The target is an acyltransferase from Microbulbifer.

Target sequence: MTDTGTDTDGVGLTEMERIRLADVEAFERALIDLCHRARREICLFSHHLDRDLYHREPVVEALSEFARRSRYARVRILIRDSDPMLQRHHRLLTLIQRLTSRIELKKLQPTVDTPDSEFAIADDGISLLREDREQWIGVYCPDDRVRTKRLREAFEQDWPLAVRDASLRQLVV

Starting minibinder: MKKFKRAKVSVPTKDGDELEFSVPKEIADEVKKEVSKLFPKLLKKYPYDFGKILEEIHKEIGKIYKEYEKLKKK

Folding the sequences together gives this model.
């Protein structure tokens, strides 16, 4: 479905669409939708890739499908803390290890200042914001170029400061 | 492209999620009424596809606007 028409389909009639999210299941739905709508790149910042969301099979499958959809598809992931992923089997970590040419995971140094929020973005208009890393409360904006640009700028400022983590050495070949 | 005076519409679910958007003021009451019925049904039908849910909502809003425009011309 590529035709979104502006007057008869109702797309041009709505503005500022957003979905406020109140639990992890809502984040799962939004993240899966983000993966389905993504065309080129997904960028993800999460403190430790909470198992409550990122270990869920439907989430891992959506990221896998996106990463395999074309040879141009890329996923970049920034984290702060790898320890939770190393303590228990983590399906997203397994996926990252299998698709190293498509999915890149880097860890920020402790001295890099980051907010308590976490986010995912896709391309130039899709964003998923978790307002506080201890709560499953946030906002999904399927088409907000201003917010997406702002989040991408923050991600791109931090990405060069991140390194491949030695404790995740099997992810780096 | 038409400029519209706009009104905000919020459609909560019983799970606490809330779809928010703005539409032309003239159709906002009808949109809220119809989308409030539609959104929960779409969530059941497409639990992992907000893109499809929004697509169906856009179609409904388009129908509402079309009907408004027809009445306006009479």
């Amino acid at each position: 479905m590529t035709d979104t028409g502006t007057d008869t389909d109702g797309v041009g009639l709505t503005e500022m669409e957003r979905i406020r999210l109140a639990d992890v299941e809502a984040f799962e739905r939004a993240l899966i939708d983000l993966c389905h709508r993504a065309r080129r790149e997904i960028c993800l910042f999460s403190h430790h890739l909470d198992r409550d969301l990122y270990h869920r099979e439907p989430v891992v499958e959506a990221l896998s499908e996106f990463a395999r959809r074309s040879r141009y598809a890329r996923v970049r992931i920034l984290i702060r803390d790898s320890d939770p992923m190393l303590q228990r089997h983590h399906r997203l970590l397994t996926l990252i290890q299998r698709l190293t040419s498509r999915i890149e995971l880097k860890k920020l140094q402790p001295t890099v200042d980051t907010p308590d929020s976490e986010f995912a973005i896709a391309d130039d208009g899709i964003s998923l914001l978790r307002e506080d890393r201890e709560q499953w409360i946030g906002v999904y904006c399927p088409d907000d170029r201003v917010r997406t640009k702002r989040l991408r700028e923050a991600f791109e400022q931090d990405w060069p400061l991140a390194v491949r983590d030695a404790s995740l050495r099997q992810l780096v070949v | 492209m038409k400029k519209f005076k706009r009104a905000k519409v919020s459609v909560p679910t019983k799970d606490g999620d809330e779809l928010e958007f703005s539409v032309p003021k003239e159709i906002a009451d009808e949109v809220k009424k119809e989308v409030s019925k539609l959104f929960p049904k779409l969530l059941k039908k497409y639990p992992y596809d907000f893109g499809k849910i929004l697509e169906e909502i856009h179609k409904e809003i388009g129908k509402i606007y079309k009907e408004y425009e027809k009445l306006k011309k009479k």

Nothing here has been measured in a laboratory: all structures and effects on binding are computed predictions.

## Design 1

Q: Binder Asp49 sits near the like-charged target Asp33, binder Tyr65 rests on target Leu13, and binder Lys66 has no lasting contact. Is Asp49→Arg + Tyr65→Arg + Lys66→Arg predicted to bind worse?

A: Yes, predicted binding is worse, so the start remains the running best. The variant cannot be placed reliably on the target. Losing the aromatic contact may outweigh any relief of charge repulsion.

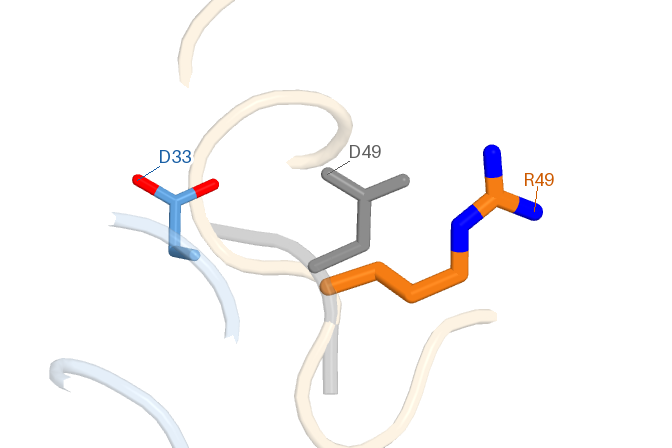
Asp49→Arg near target Asp33, overlaid on the earlier pose, with the old side chain gray, the new one orange and target residues blue. Dashes in these pictures mark polar contacts in a single prediction; a bond that most other predictions lack is treated as absent in the text.

## Design 2

Q: Binder Lys2, in a loop, and Ile57 and Glu69, in the second helix, make no regular target contact. Which should bind more strongly, Lys2→Ser + Ile57→Val + Glu69→Leu or the running best?

A: The variant is predicted to be stronger and becomes the running best. The new residues do not engage the target either, so contacts leave the gain unexplained.

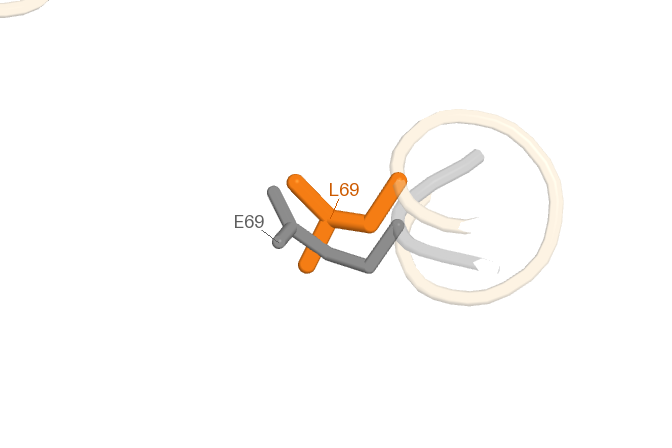
Glu69→Leu, with no target residue near enough to draw.

## Design 3

Q: On the binder's second strand, Asp17 and Glu20 form salt bridges with target Arg29 and Arg20, respectively. Binder Asp49 neighbours target Asp33. How does predicted binding shift, if at all, with Asp17→Trp + Glu20→Trp + Asp49→Ala?

A: It shifts sharply downward, and the mutations are dropped. No dependable complex emerges. Trading salt bridges for bulky rings may disrupt this strand's pairing with the target.

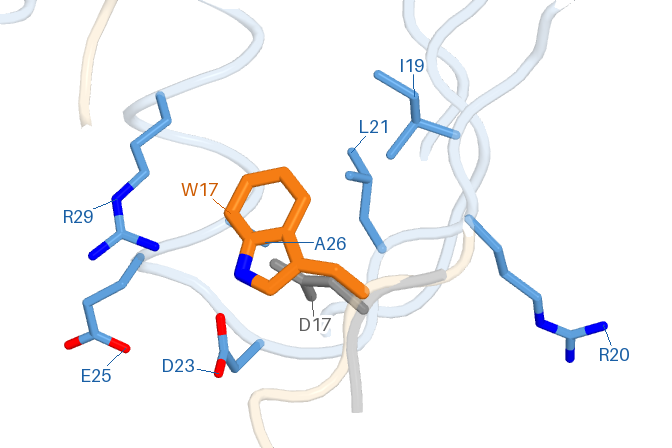
Asp17→Trp among target Ile19, Asp23, Ala26 and Arg29.

## Design 4

Q: Binder loop residue Tyr48 lies against target Glu28, Arg29 and Ile32. Phe50, on the binder's second helix, nestles among target Ile19, Arg29, Ala30, Asp33 and Tyr140. Does Tyr48→Glu + Phe50→Lys reduce predicted binding?

A: Yes, greatly, and the running best stands. The variant's placement is uncertain. Charged side chains probably substitute poorly for rings on this partly nonpolar surface, though either mutation could be responsible.

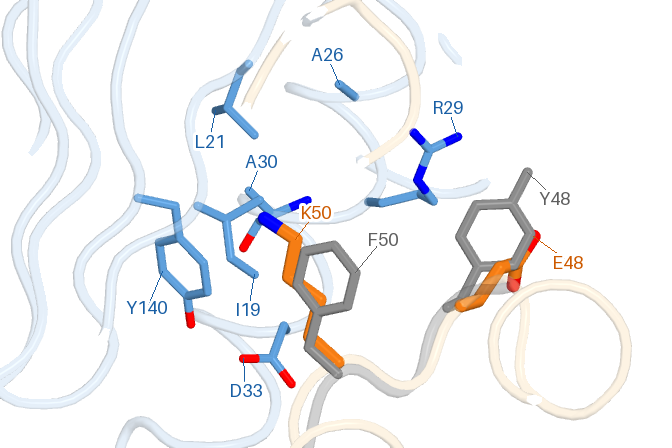
Tyr48→Glu + Phe50→Lys overlaid on the earlier pose, near target Ile19, Arg29, Asp33 and Tyr140.

## Design 5

Q: Binder Asp17 pairs with target Arg29, binder Glu18 bonds backbone to backbone with target Arg20, and binder Phe50 reaches target Ile19 and Tyr140. Is Asp17→Glu + Glu18→Asp + Phe50→Ala expected to enhance or reduce affinity?

A: It is expected to reduce it severely and is not kept. The bound arrangement is unresolved. Both acid swaps preserve charge, making the lost phenyl ring the likeliest cause.

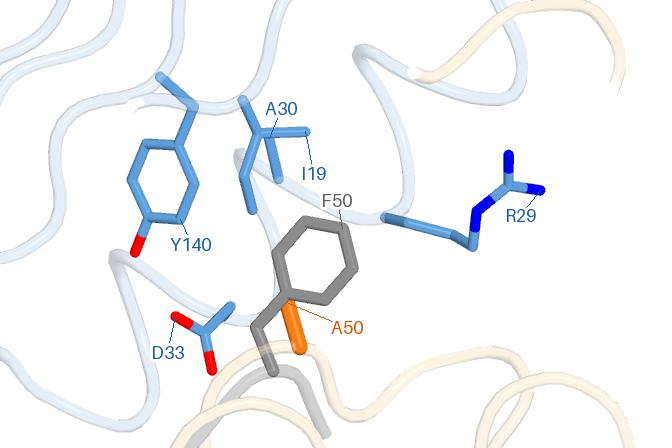
Phe50→Ala beside target Ile19, Ala30, Asp33 and Tyr140.

## Design 6

Q: Binder Asp17 bridges to target Arg29 and hydrogen-bonds to target Ala22, while lying near the negative target Asp23. Binder Ile64 has no persistent contact. After Asp17→Ile + Ile64→Val, does the modelled binder bind more or less avidly?

A: Far more avidly, by prediction, making this the running best. Binder Ile17 settles against target Ala26 and Arg29, and the backbones of binder Gly16 and Leu43 gain hydrogen bonds to target Ala22 and Arg29, respectively. Binder Val64 stays uninvolved, so the gain plausibly comes from replacing charge repulsion with nonpolar contact.

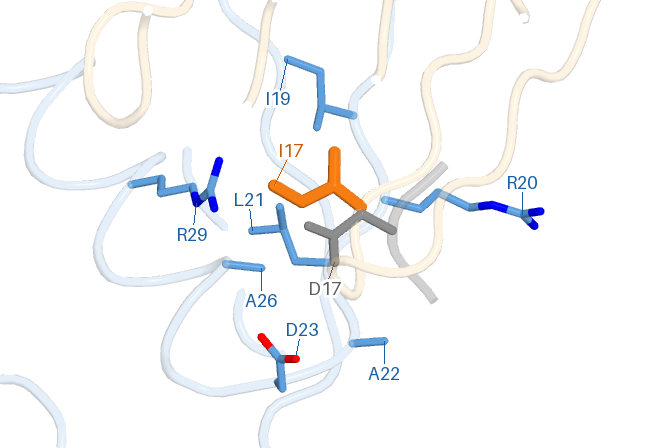
Asp17→Ile with target Ala22, Asp23, Ala26 and Arg29.

## Design 7

Q: Binder Ser2 has no regular partner, binder Ile17 meets target Ala26 and Arg29, and binder Tyr48 hydrogen-bonds to target Glu28. Is Ser2→Ala + Ile17→Lys + Tyr48→Phe predicted to bind worse?

A: Yes, much worse in the model, so it is discarded. Its contacts cannot be assigned reliably. Lysine may be repelled by target Arg29, although the lost tyrosine hydroxyl could also contribute.

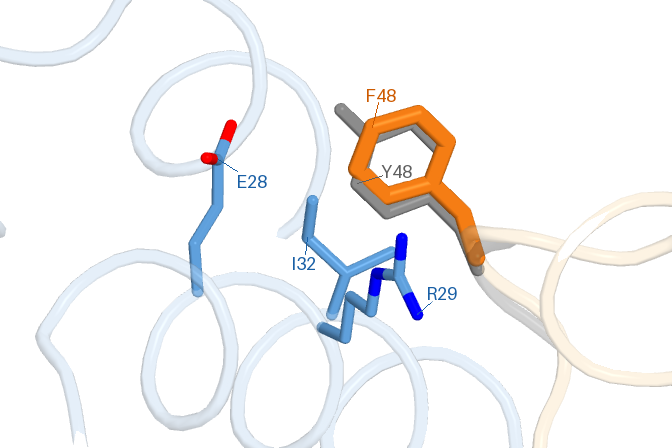
Tyr48→Phe beside target Glu28, Arg29 and Ile32.

## Design 8

Q: Binder Ile17 touches target Ala26 and Arg29, binder Ser22 hydrogen-bonds to the backbone of target Glu15, and binder Tyr48 spans target Glu28, Arg29 and Ile32. How does Ile17→Leu + Ser22→Gln + Tyr48→Ser rank against the running best?

A: Their predicted binding looks equivalent, so nothing changes. Binder Leu17 contacts target Ile19 and Ala26, binder Gln22 retains the backbone pairing, and binder Ser48 still reaches target Ile32. The tyrosine ring seems dispensable here.

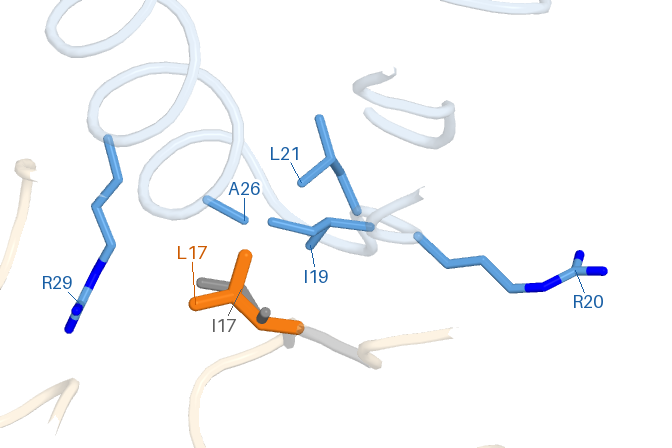
Ile17→Leu near target Ile19, Ala26 and Arg29.

## Design 9

Q: Binder Tyr48 leans on target Glu28, Arg29 and Ile32, while binder Val57 has no consistent contact. Does Tyr48→Asp + Val57→Ile reduce predicted binding?

A: No, it roughly holds, and the running best stays. Binder Asp48 touches target Ile32. The binder's backbone gains a hydrogen bond to target Arg29 and loses another to target Asp33. Tolerance of an acid here points to Phe50→Lys as the main problem in design 4.

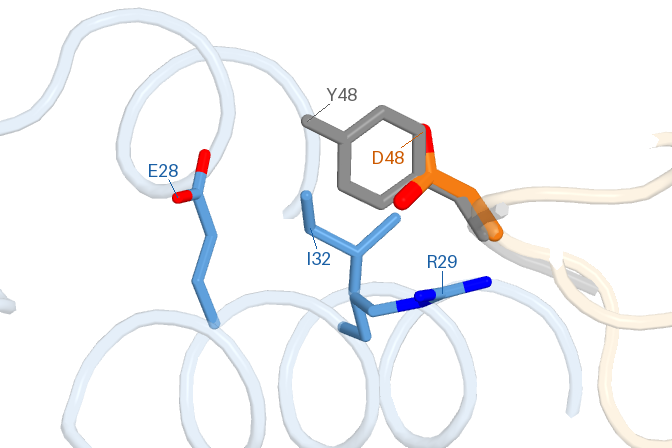
Tyr48→Asp with target Glu28, Arg29 and Ile32.

## Design 10

Q: Binder Glu18 and Ser22 pair with the backbones of target Arg20 and Glu15. The backbone of Leu43, in the binder's first helix, bonds to target Arg29. Is Glu18→Ser + Ser22→Glu + Leu43→Pro expected to enhance or reduce affinity?

A: A large reduction is expected, and the variant is set aside. Strand pairing survives, but binder Glu22 sits by the like-charged target Glu15, and binder Pro43 loses the hydrogen bond. Proline, which lacks a backbone amide hydrogen, may distort the helix.

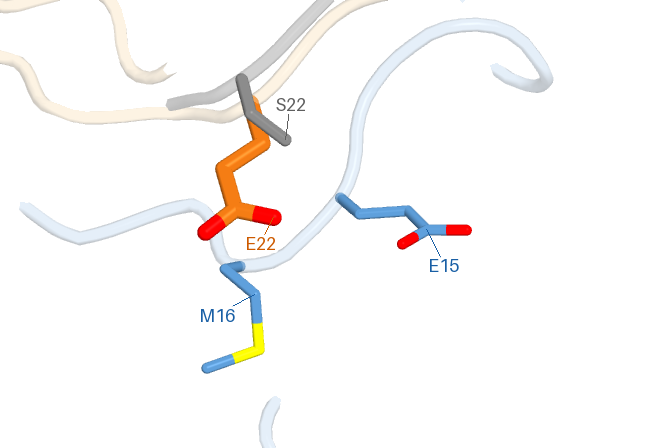
Ser22→Glu beside target Glu15 and Met16.

## Design 11

Q: Binder loop residue Gly16 pairs with the backbone of target Ala22, and binder Ile17 covers target Ala26 and Arg29. After Gly16→Ser + Ile17→Ala, should binding be more or less avid?

A: Less avid, the model suggests, so neither mutation is kept. Binder Ser16 adds a hydrogen bond to target Asp23, but binder Ala17 only grazes target Ile19 and Arg20. Alanine is probably too small to replace isoleucine.

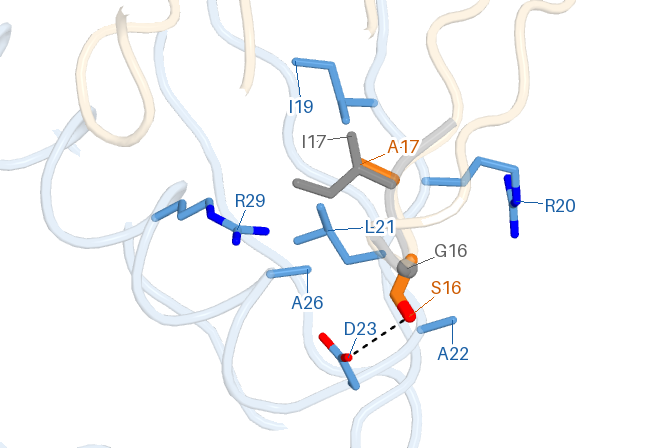
Gly16→Ser + Ile17→Ala near target Ile19, Ala22, Asp23 and Ala26.

## Design 12

Q: Ser10, on the binder's first strand, has no stable target partner. Binder Glu18 and Leu43 bond through their backbones to target Arg20 and Arg29. Is Ser10→Val + Glu18→Ser + Leu43→Pro predicted to bind worse?

A: Yes, predicted binding is far worse, and the running best remains. Binder Ser18 keeps its pairing, binder Val10 and Pro43 do not engage, and binder Tyr48 loses its packing against target Glu28 and Ile32. Helix distortion is again plausible, though both proline designs also carry Glu18→Ser.

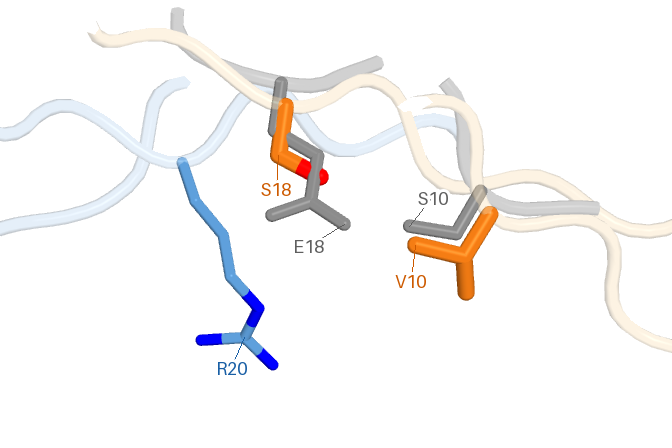
Ser10→Val + Glu18→Ser with target Arg20.

## Design 13

Q: Binder Glu18 pairs with target Arg20. On the binder's second helix, His58 hydrogen-bonds to target Glu17, and Lys59 shares a backbone bond with target Asp9. Which should bind more strongly, Glu18→Ile + His58→Ile + Lys59→Arg or the running best?

A: The running best is predicted to be stronger and stays. Binder Ile18 remains paired, but binder Ile58 now meets target Gly10 and Val11, and binder Arg59 merely brushes target Asp9. The helix's lost hydrogen bonds may explain the decline.

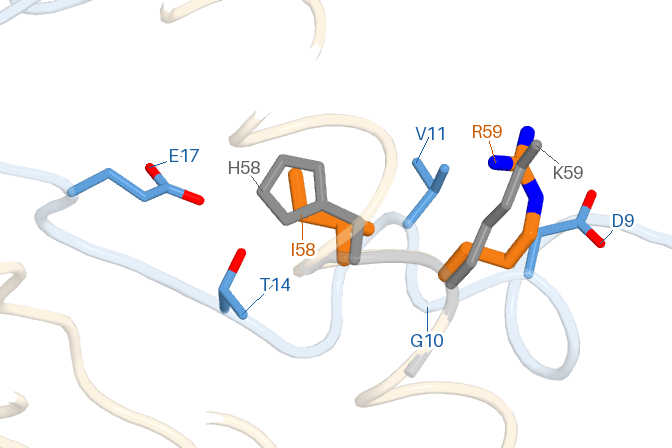
His58→Ile + Lys59→Arg near target Asp9, Gly10, Val11 and Glu17.

## Design 14

Q: Binder Phe4 and Lys25 lack lasting contacts, and binder loop residue Pro47 just skims target Arg29. How does predicted binding shift, if at all, with Phe4→Met + Lys25→Glu + Pro47→Asn?

A: It shifts upward, giving a new running best. None of the new residues holds onto the target. Binder Leu54 gains contact with target Glu17, while binder Leu43 loses its hydrogen bond and binder Tyr48 some packing. These changes offer no clear explanation.

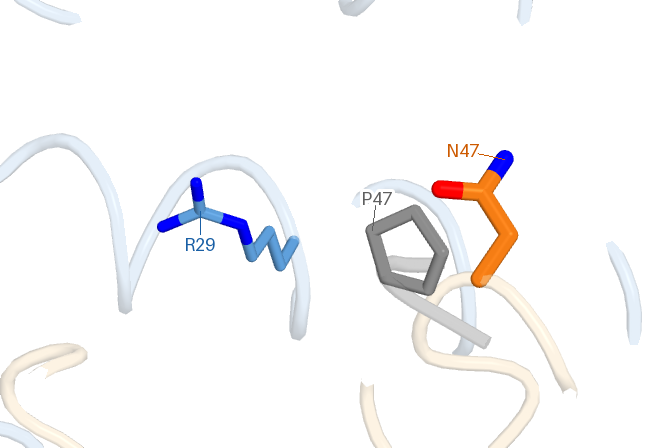
Pro47→Asn near target Arg29.

## Design 15

Q: Binder Glu18, Glu20 and Ser22 pair with the backbones of target Arg20, Arg18 and Glu15, respectively. Binder Glu20 also salt-bridges to target Arg20. Does Glu18→Gln + Glu20→Asp + Ser22→Tyr reduce predicted binding?

A: No, it stays about level, and the variant is not adopted. The salt bridge disappears and binder Tyr22 lies against target Met16. The backbone pairing persists, and apparently matters more than these side chains.

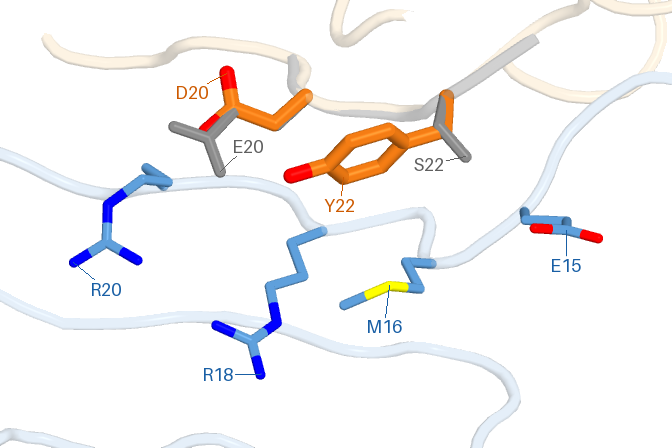
Glu20→Asp + Ser22→Tyr with target Glu15, Met16, Arg18 and Arg20.

## Design 16

Q: Binder Ile17 rests on target Ala26, while binder Glu18 and Ser22 pair with target Arg20 and Glu15. Is Ile17→Phe + Glu18→Ser + Ser22→Glu expected to enhance or reduce affinity?

A: It is expected to do neither, so the running best stands. Binder Phe17 reaches target Ile19, Leu21, Ala26 and Arg29, and the strand stays paired. This implicates proline in designs 10 and 12, although the added ring could be masking costs such as repulsion between binder Glu22 and target Glu15.

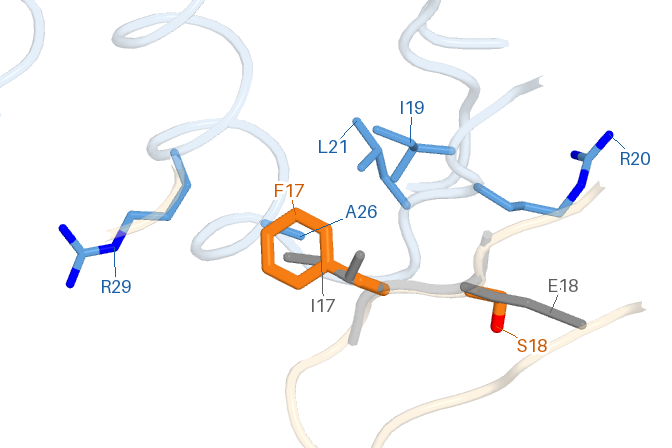
Ile17→Phe + Glu18→Ser among target Ile19, Arg20, Leu21, Ala26 and Arg29.

## Design 17

Q: Binder Ile17 contacts target Ala26, and binder Tyr48 now lies along target Arg29 and hydrogen-bonds to it. After Ile17→Leu + Tyr48→Gly, should binding be more or less avid?

A: Less avid, by prediction, and the mutations are dropped. Binder Leu17 meets target Ile19, binder Gly48 hardly reaches target Arg29, and binder Gly16 loses its backbone bond. Since leucine was tolerated in design 8, glycine loosening the loop is the likelier cause.

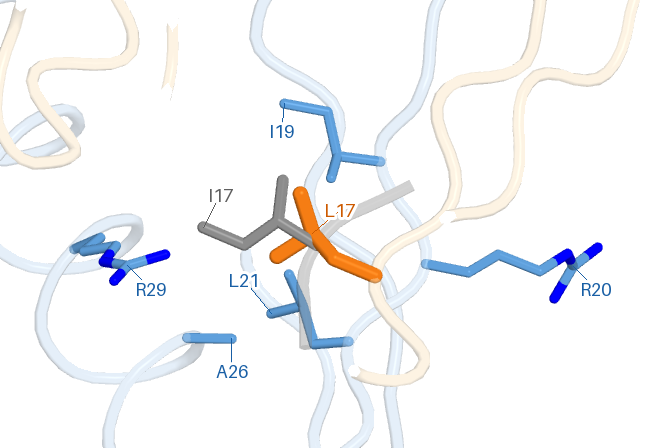
Ile17→Leu beside target Ile19, Leu21 and Ala26.

## Design 18

Q: In a binder loop, Asp15 lightly touches target Asp23, Ala26 and Arg29, and binder Gly16 pairs with target Ala22. Is Asp15→Tyr + Gly16→His predicted to bind worse?

A: Yes, modelled binding weakens, leaving the running best in place. Binder Tyr15 finds no regular partner, and binder His16 loses the backbone bond. Larger residues may keep this loop from lying close to the target.

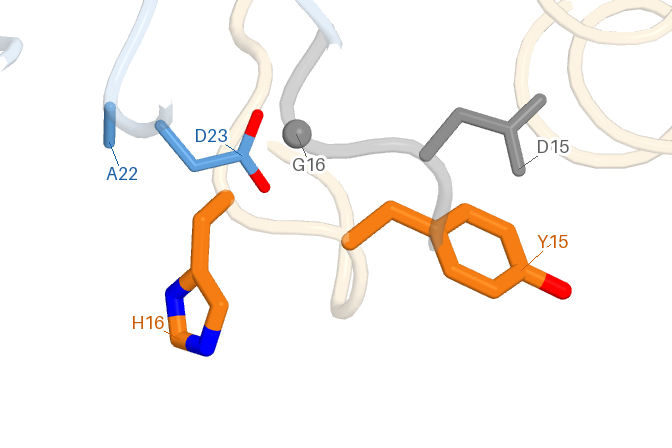
Asp15→Tyr + Gly16→His near target Ala22 and Asp23.

## What the predictions favor

The overall best is design 14, which also carries the mutations of designs 2 and 6 and is predicted to bind far better than the start.

Final sequence: MSKMKRAKVSVPTKDGIELEFSVPEEIADEVKKEVSKLFPKLLKKYNYDFGKILEEVHKEIGKVYKEYLKLKKK

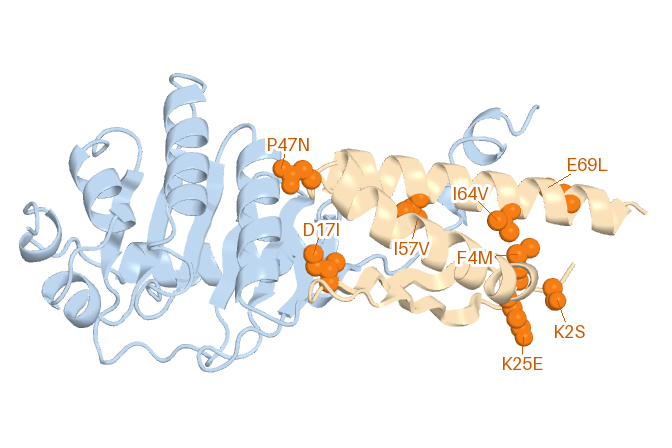
The final complex, with the target pale blue, the binder pale orange and side chains that differ from the start as orange spheres.

The predictions favor a binder whose backbone at positions 16, 18, 20 and 22 pairs with the target between Glu15 and Ala22. Side chains at binder positions 18, 20 and 22 can vary. Position 17 prefers a sizeable nonpolar residue facing target Ala26: isoleucine, with leucine and phenylalanine comparable in some combinations.

Binder Phe50 appears to be the aromatic anchor against target Ile19 and Tyr140. The best design also keeps the hydrogen bonds from binder His58 and Lys59 to target Glu17 and Asp9, the salt bridge from binder Arg6 to target Glu15, and the nonpolar cover that binder Ile61 and Tyr65 give target Leu13.

Because mutations came in groups, the cautions are inferences. In the binder, the predictions argue against shrinking or charging Phe50, placing a charge or alanine at 17, tryptophans at both 17 and 20, bulky residues at 15 and 16, proline at 43 and glycine at 48.